# Substitutions in an antibody Fv against a helix-turn-helix domain protein

The starting design was an antibody Fv modelled against a helix-turn-helix domain protein from Eubacteriales. All structures and binding outcomes described here were computed, not measured.

Target sequence: MNELFMGLAWNKKLEILRTIKGWSQIEAAEQCQTNQKAYWNWEKGKVCPRRDSQKVIAAAFGVDIKEIFGNEYKSA

Starting design: VH: EVQLVESGAEVKKPGSSVKVSCKASGYSFNDGTFHWVRQAPGQGLEWMGGIIPKHGVSYYAQKFQGRVTITADESTSTAYMELSSLRSEDTAVYYCARRYNLNGKPIEVWGQGTTVTVSS VL: QSALTQPASVSGSLGQSVTISCTGTSSDGGRIYIDSWYQQHPGKAPNLMIYESNRPPGVSNRFSGSKSGNTASLTISGLQAEDEADYYCSSLPNYKEYVFGGGTKLTVL

Predicted starting complex, target first:
């Protein structure tokens, strides 16, 4: 059981995962197959990614989708 | 200019603990990550864990889980790594490294290394 | 658990080119992304030479990286005496692991 993300909001988990990679938001957007504005809105918690986007995000960061979005979160 | 200055060499007995400091200068302390990597004599590089100072979030290699604690103090711009229950095989140079992104460019800076010798 | 395999040593003559390989495997049979290359002179800290096939600021254009599948390569052209060092490949970090290869000692003849 990984406790790193216990109790953290999904958008904060995105920032943490990106920071560990050393990625800019532009690089993270590219890896997540989206544009910088959309990625920025996700990371700020302004827009919840749809399930299709959640799958791409989890793959880009090399983690299970539940590690990011299954904690306290449902698809918008 | 970003620089990392580590604390001085340590000689320790088995069963004791060591705490190595890594003082950052020349850039925002809260940006990016700090990592700790060690290198035993004649050996390669071994990652121990890291911290994200902005969030106060530490994470560890499984091998070191339970023996290593990594912390950061923004007020002094210093990251710390403490390794407990020392054994002779913990003799190594302990490096801190900082990774961050500046205007789309990856930046990585390493400290000079802290030699820790564990002997009876 | 992931592993990165490098040759223990390579050699090349002044002015020539050498290539150092790095091949990744995972304990579950998956793929590992080889992200970075480091140079380390004796008694010194490692220095980042290549990040995702790009050079960080200040790194000579004699150093180049490429990758295909699970294998990455560091190529050093126009070998100079100061290129004699240990070279490490590494994975892209995540919160669970950050893997280094075993290192390759480059000897400049």
């Amino acid at each position: 059981m990984n406790e790193l993300f216990m109790g953290l909001a999904w958008n904060k988990k995105l920032e943490i995962l990106r920071t560990i990679k050393g990625w800019s938001q532009i690089e993270a957007a590219e890896q997540c197959q989206t544009n910088q504005k959309a990625y920025w809105n996700w990371e700020k918690g302004k827009v919840c990614p749809r399930r299709d986007s959640q799958k791409v995000i989890a793959a880009a960061f090399g983690v299970d989708i539940k590690e990011i979005f299954g904690n306290e979160y449902k698809s918008a | 200019e970003v620089q990392l200055v580590e604390s001085g060499a340590e000689v320790k007995k088995p069963g004791s603990s060591v705490k190595v400091s890594c003082k950052a200068s020349g850039y925002s302390f809260n940006d990016g990550t700090f990592h700790w990597v060690r290198q035993a004599p004649g050996q390669g590089l071994e990652w121990m864990g890291g911290i994200i100072p902005k969030h106060g979030v530490s994470y560890y290699a499984q091998k070191f889980q339970g023996r290593v604690t990594i912390t950061a103090d923004e007020s002094t711009s210093t990251a710390y790594m403490e390794l407990s229950s020392l054994r002779s095989e913990d003799t190594a140079v302990y490096y801190c490294a900082r990774r961050y992104n500046l205007n789309g460019k990856p930046i990585e800076v390493w400290g000079q290394g802290t030699t820790v010798t564990v002997s009876s | 658990q992931s592993a990165l395999t490098q040759p223990a040593s390579v050699s090349g003559s002044l002015g020539q080119s050498v290539t150092i390989s790095c091949t990744g495997t995972s304990s579950d049979g998956g793929r590992i992304y080889i992200d970075s290359w480091y140079q380390q002179h004796p008694g010194k800290a490692p220095n980042l030479m290549i990040y995702e096939s790009n050079r960080p600021p200040g790194v000579s254009n004699r150093f180049s990286g490429s990758k295909s599948g699970n294998t990455a390569s560091l190529t050093i052209s126009g070998l100079q005496a100061e290129d004699e060092a240990d070279y490490y490949c590494s994975s892209l970090p995540n919160y669970k692991e950050y893997v280094f290869g075993g290192g390759t000692k480059l000897t400049v003849l």

Residues are numbered sequentially along each chain, not by an antibody scheme. Heavy CDR-H1 and CDR-H2 lay against the target helix bearing E15, I16, T19 and I20, while CDR-H3 reached the loop at target G22 to S24. The light chain met target K21 and W23, and its CDR-L3 extended to target F5, V63 and E67.

Each new design was built from and compared with the best so far, called the working design. Substitutions were carried forward only when they improved the prediction.

## Heavy K54N + Y59M

Heavy K54 formed a salt bridge with target E15, and heavy Y59 rested against target L4 and I20. Put simply, K54N + Y59M was predicted to leave the binder sticking about as tightly as before. Heavy N54 had no stable contact and M59 kept only target I20, but heavy T33 traded its packing for a hydrogen bond to the target T19 backbone, which may have offset the losses.

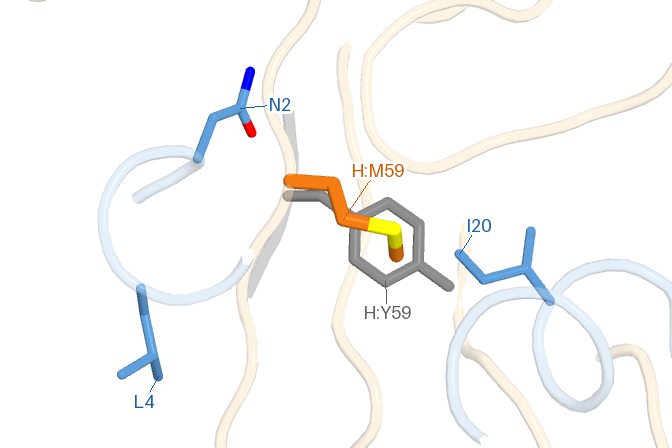
Heavy Y59M beside target N2, L4 and I20, with the old side chain gray, the new one orange and target residues blue. Here and below, any dashes link polar atoms that lie close in one sampled model; the text follows the consensus of the predictions, so the two can differ.

## Heavy H55N + N101T

Heavy H55 touched target K12 and I16 and hydrogen-bonded to E15. Heavy N101 lay against target W23 and S24, bonding to E27 and the G22 backbone. The pair of substitutions was expected to lower affinity. Heavy N55 only grazed the helix and T101 kept just the backbone bond, so lost contact at either site could have been responsible.

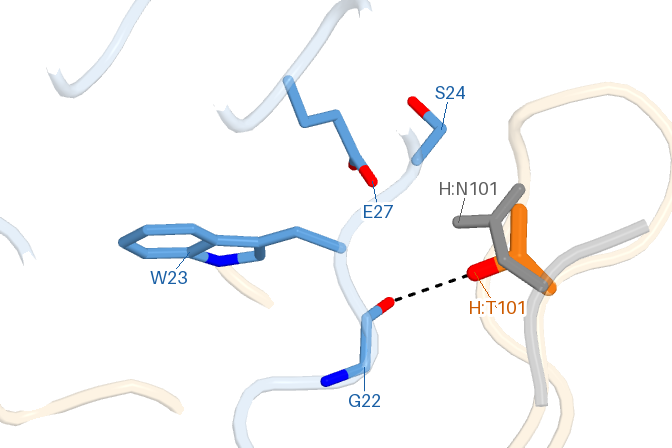
Heavy N101T beside target G22, W23, S24 and E27.

## Heavy K54Q + H55N + light P93L

Heavy K54 and H55 both engaged target E15, while light P93 touched target I20 and bonded through its backbone to target K21. Per the model, these substitutions probably impaired recognition severely. No reliable pose emerged, so a cost from changing both partners of target E15 was only a conjecture.

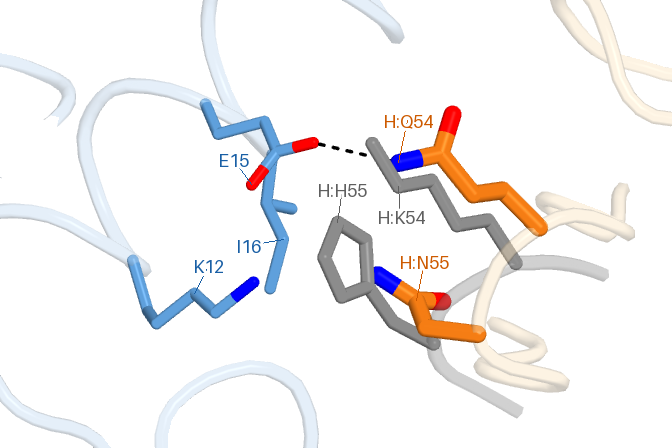
Heavy H55N + K54Q beside target K12, E15 and I16.

## Heavy Y59T + light Y51D

Heavy Y59 covered target L4 and I20, and light Y51, a framework residue, hydrogen-bonded to the target K21 backbone. Replacing both tyrosines made the binder stick less tightly in the prediction. Its placement was uncertain, though the shorter side chains may have failed to reach their partners.

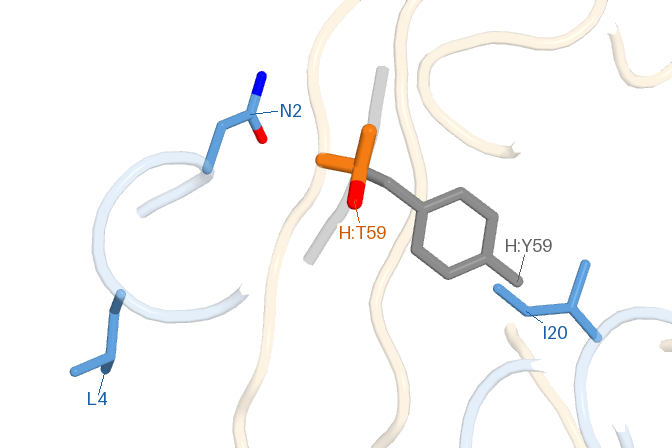
Heavy Y59T beside target N2, L4 and I20.

## Heavy R99E + light L92E + K96N

Heavy R99 touched target G22, light L92 lay against target K21 and W23, and light K96 paired with target E67. These substitutions were expected to reduce affinity. There was no dependable structure to inspect, but the added negative charge plausibly suited a site containing target E27 and E67 poorly.

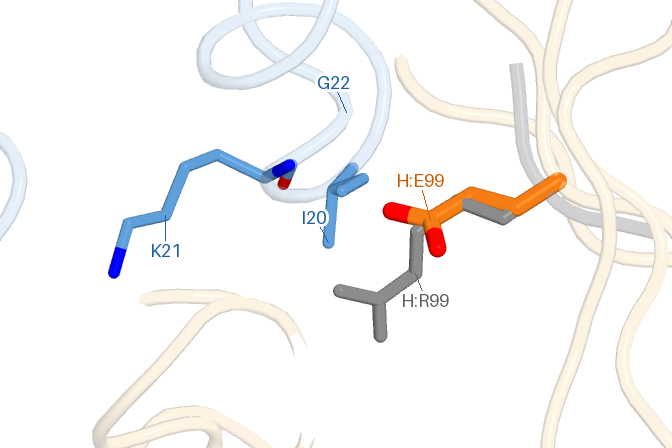
Heavy R99E, overlaid on the earlier design's pose, beside target I20, K21 and G22.

## Heavy I52M + N101Y

Heavy I52 sat against target I16 and I20, and heavy N101 bonded to target G22 and E27. According to the model, I52M + N101Y probably damaged recognition greatly. The complex could not be placed with confidence. Tyrosine may have been too bulky for asparagine's polar niche, but its effect could not be separated from the methionine's.

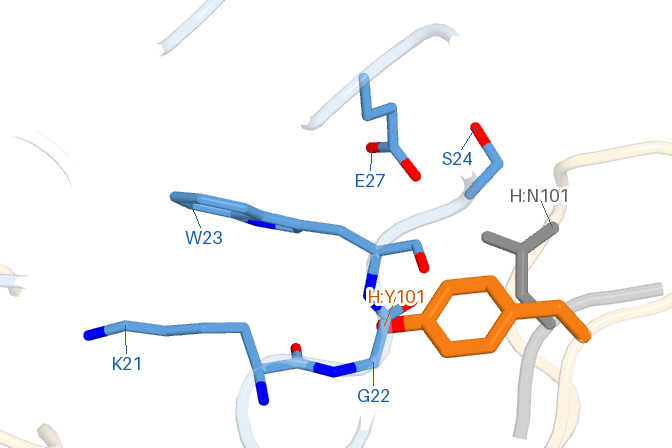
Heavy N101Y, overlaid on the earlier design's pose, beside target K21 to S24 and E27.

## Heavy H55D + N101W + light Y95I

Heavy H55 and N101 hydrogen-bonded to target E15 and E27, respectively. Light Y95 spanned target N2, L4, F5 and V63 and bonded to E67. In short, the substituted binder was predicted to stick less tightly. The pose was unresolved; repulsion between heavy D55 and target E15 was one possible cause, and crowding by heavy W101 another.

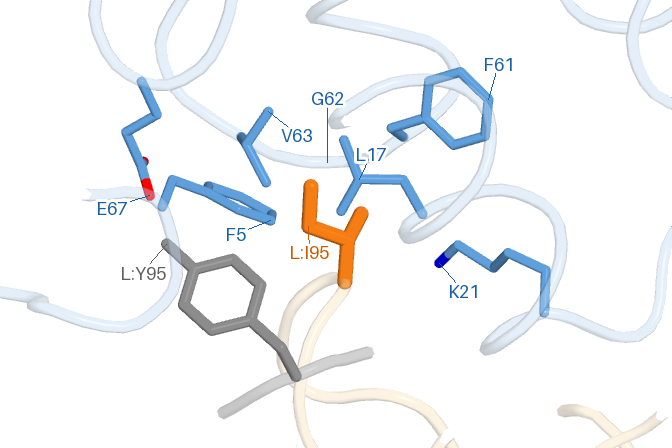
Light Y95I, overlaid on the earlier design's pose, among target residues including F5, V63 and E67.

## Light Y51K + P93V + Y95L

Light Y51 and P93 both bonded to target K21, while light Y95 joined nonpolar packing to its bond with target E67. These substitutions were expected to leave affinity roughly intact. In a shifted pose, light K51 preserved the backbone bond, V93 lost steady contact and K96 lost its salt bridge. Light L95 settled against target L17, K21, F61 and V63, a largely hydrophobic patch that may have compensated.

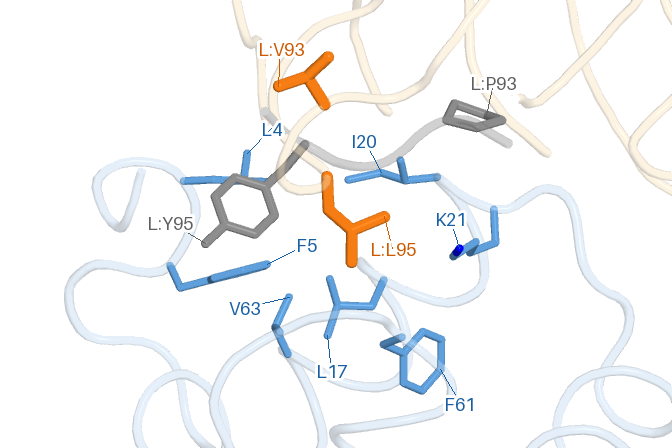
Light Y95L + P93V among target residues including L17, I20, K21, F61 and V63.

## Heavy T33Y + light E52I + P93R

Heavy T33 touched target T19 and I20, and light P93 also met target I20. Light E52 bonded to target W23 but lay near the like charge of target E27. Per the model, replacing all three probably impaired recognition. No trustworthy pose was found. Any relief of repulsion may have been outweighed by losing that bond or by adding bulk around target I20.

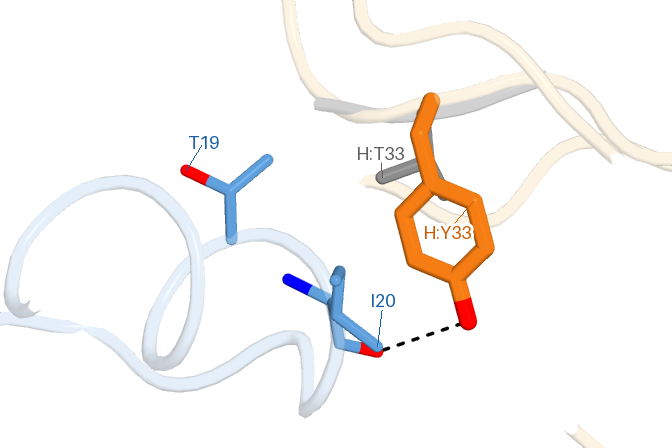
Heavy T33Y beside target T19 and I20.

## Heavy I52V + S58Y

Heavy I52 contacted target I16 and I20, whereas heavy S58 only brushed target L4. Put simply, I52V + S58Y was predicted to make the binder stick far more tightly, and it replaced the starting sequence as the working design.

The pose shifted, with heavy V52 retaining target I20. Heavy Y58 lay against target N2 and shared a backbone-to-backbone hydrogen bond with it. Heavy G56 also bonded to target N2, and heavy V57 moved from target L4 to M1 and F5. The smaller valine may have let CDR-H2 settle along the target's N-terminus, although neither substitution was tested alone.

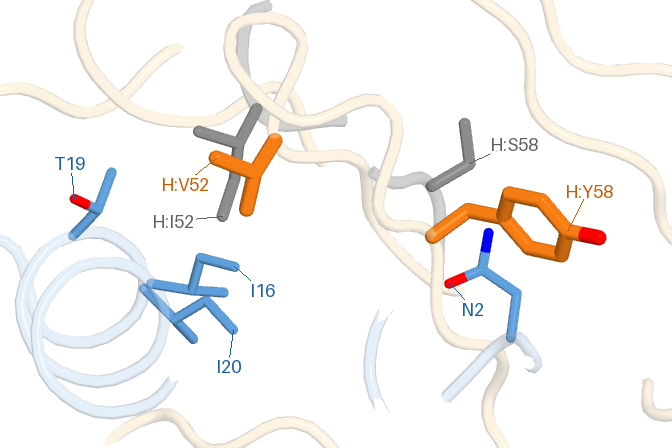
Heavy I52V + S58Y beside target N2, I16, T19 and I20.

## Heavy Y58D + Y59M + light N94S

Heavy Y58 now held target N2, heavy Y59 touched target M1 and I20, and light N94 skimmed target I20, K21, F61 and G62. The substitutions were expected to leave affinity about unchanged. Heavy M59 kept target I20, while heavy D58 and light S94 made only faint contacts. This suggested that the ring at heavy position 58 was dispensable.

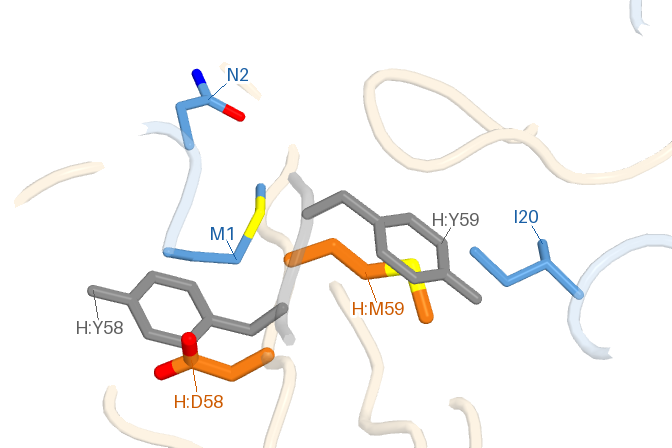
Heavy Y58D + Y59M beside target M1, N2 and I20.

## Heavy V57S + Y58F

Heavy V57 nestled among target M1, F5 and I16, next to the contact of heavy Y58 with target N2. By the model's account, V57S + Y58F probably weakened recognition. Heavy F58 bonded to the target E3 backbone instead, heavy S57 kept only target I16, and heavy V52 lost target I20. A polar serine was plausibly a poor match for this hydrophobic surface.

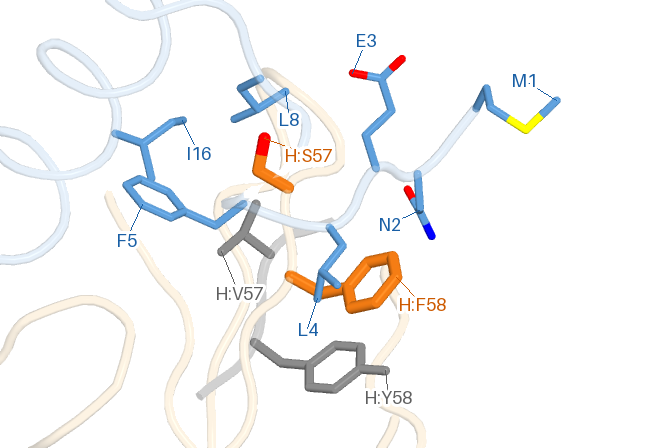
Heavy V57S + Y58F beside target M1 to F5, L8 and I16.

## Heavy H55Y + Y58W + light N94M

In the working design, heavy H55 touched only target I16, heavy Y58 held target N2, and light N94 made glancing contacts. With larger residues at all three, the binder was predicted to stick less tightly. Heavy Y55 added contact with target K12 and a hydrogen bond to E15, heavy W58 kept target N2, and light M94 remained peripheral. However, light P93 and K96 lost their bonds to target K21 and E67, and heavy V57 lost target M1, perhaps outweighing the gains.

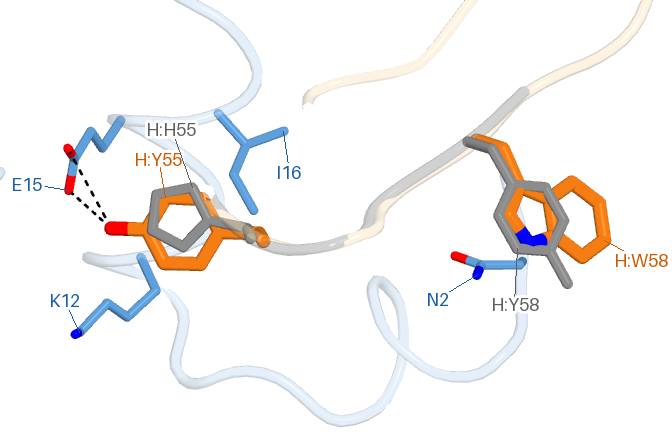
Heavy H55Y + Y58W beside target N2, K12, E15 and I16.

## Heavy H55F + Y58A + P106L

Heavy H55 and Y58 contacted target I16 and N2, respectively, while heavy P106 in CDR-H3 had no stable partner. These substitutions were expected to raise affinity, and all three entered the working design.

Heavy F55 spread across target K12, E15 and I16, and heavy L106 reached target G22. Heavy A58 only grazed target L4, and several contacts with target M1 and N2 disappeared. Nonpolar packing on the helix and the adjoining glycine may have more than repaid that loss, but no single substitution could be credited.

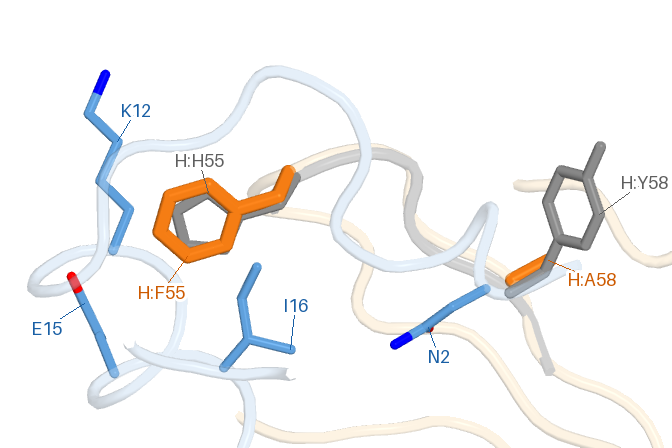
Heavy H55F + Y58A beside target N2, K12, E15 and I16.

## Light G29V + P57S

Neither light G29 in CDR-L1 nor light P57 in CDR-L2 touched the target consistently. Per the model, G29V + P57S probably left recognition intact, and it was not retained. Both new residues stayed out of the interface, which likely explained the result, although CDR-L3 contacts rearranged and light K96 lost its salt bridge.

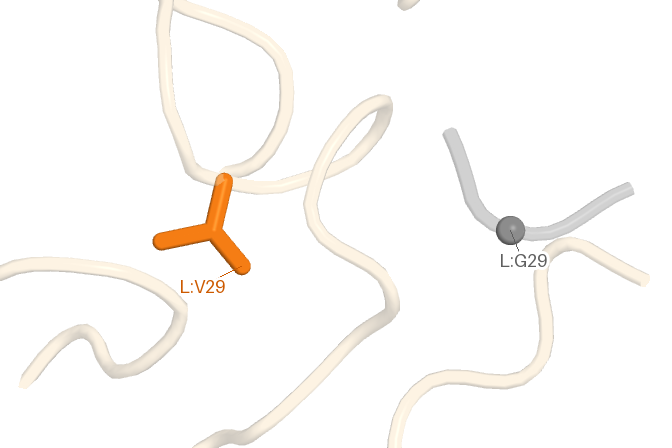
Light G29V, with the old binder overlaid on the new pose and no target residue near enough to draw.

## The final design and what the target favored

The best design carried heavy I52V + H55F + S58A + P106L relative to the start. It was predicted to bind far better, with a confidently modelled interface.

Final design: VH: EVQLVESGAEVKKPGSSVKVSCKASGYSFNDGTFHWVRQAPGQGLEWMGGIVPKFGVAYYAQKFQGRVTITADESTSTAYMELSSLRSEDTAVYYCARRYNLNGKLIEVWGQGTTVTVSS VL: QSALTQPASVSGSLGQSVTISCTGTSSDGGRIYIDSWYQQHPGKAPNLMIYESNRPPGVSNRFSGSKSGNTASLTISGLQAEDEADYYCSSLPNYKEYVFGGGTKLTVL

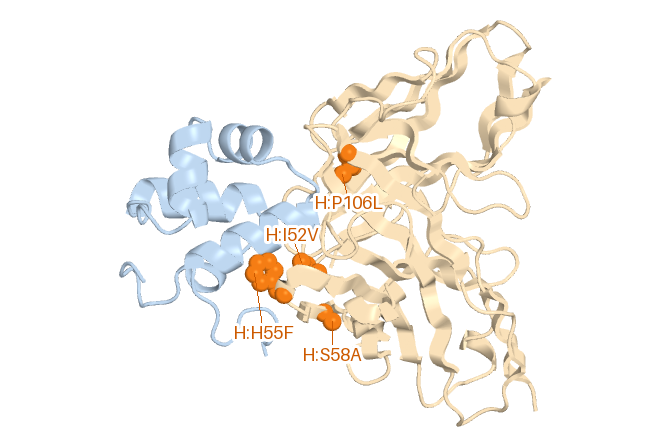
The final complex, with the target pale blue, the binder pale orange and side chains that differ from the start as orange spheres.

The predictions favored nonpolar cover for the target helix from K12 to I20 and for nearby target L4: compact valines at heavy 52 and 57 and phenylalanine at heavy 55, supported by heavy T33 and Y59. Around target K21 to E27 they favored a small hydrogen-bonding asparagine at heavy 101, leucines at heavy 106 and light 92, and hydrogen-bond partners at light 51 and 52. Light 95 reached the patch around target V63 as either tyrosine or leucine.

A ring at heavy 58 and the salt bridges from heavy K54 and light K96 each appeared expendable. The predictions disfavored designs that replaced heavy N101, put small polar or acidic residues at heavy 55 or 57, added acids near target K21 to W23, or added bulk at heavy 33 or 52. Because substitutions were always combined, these cautions apply most securely to the combinations tried.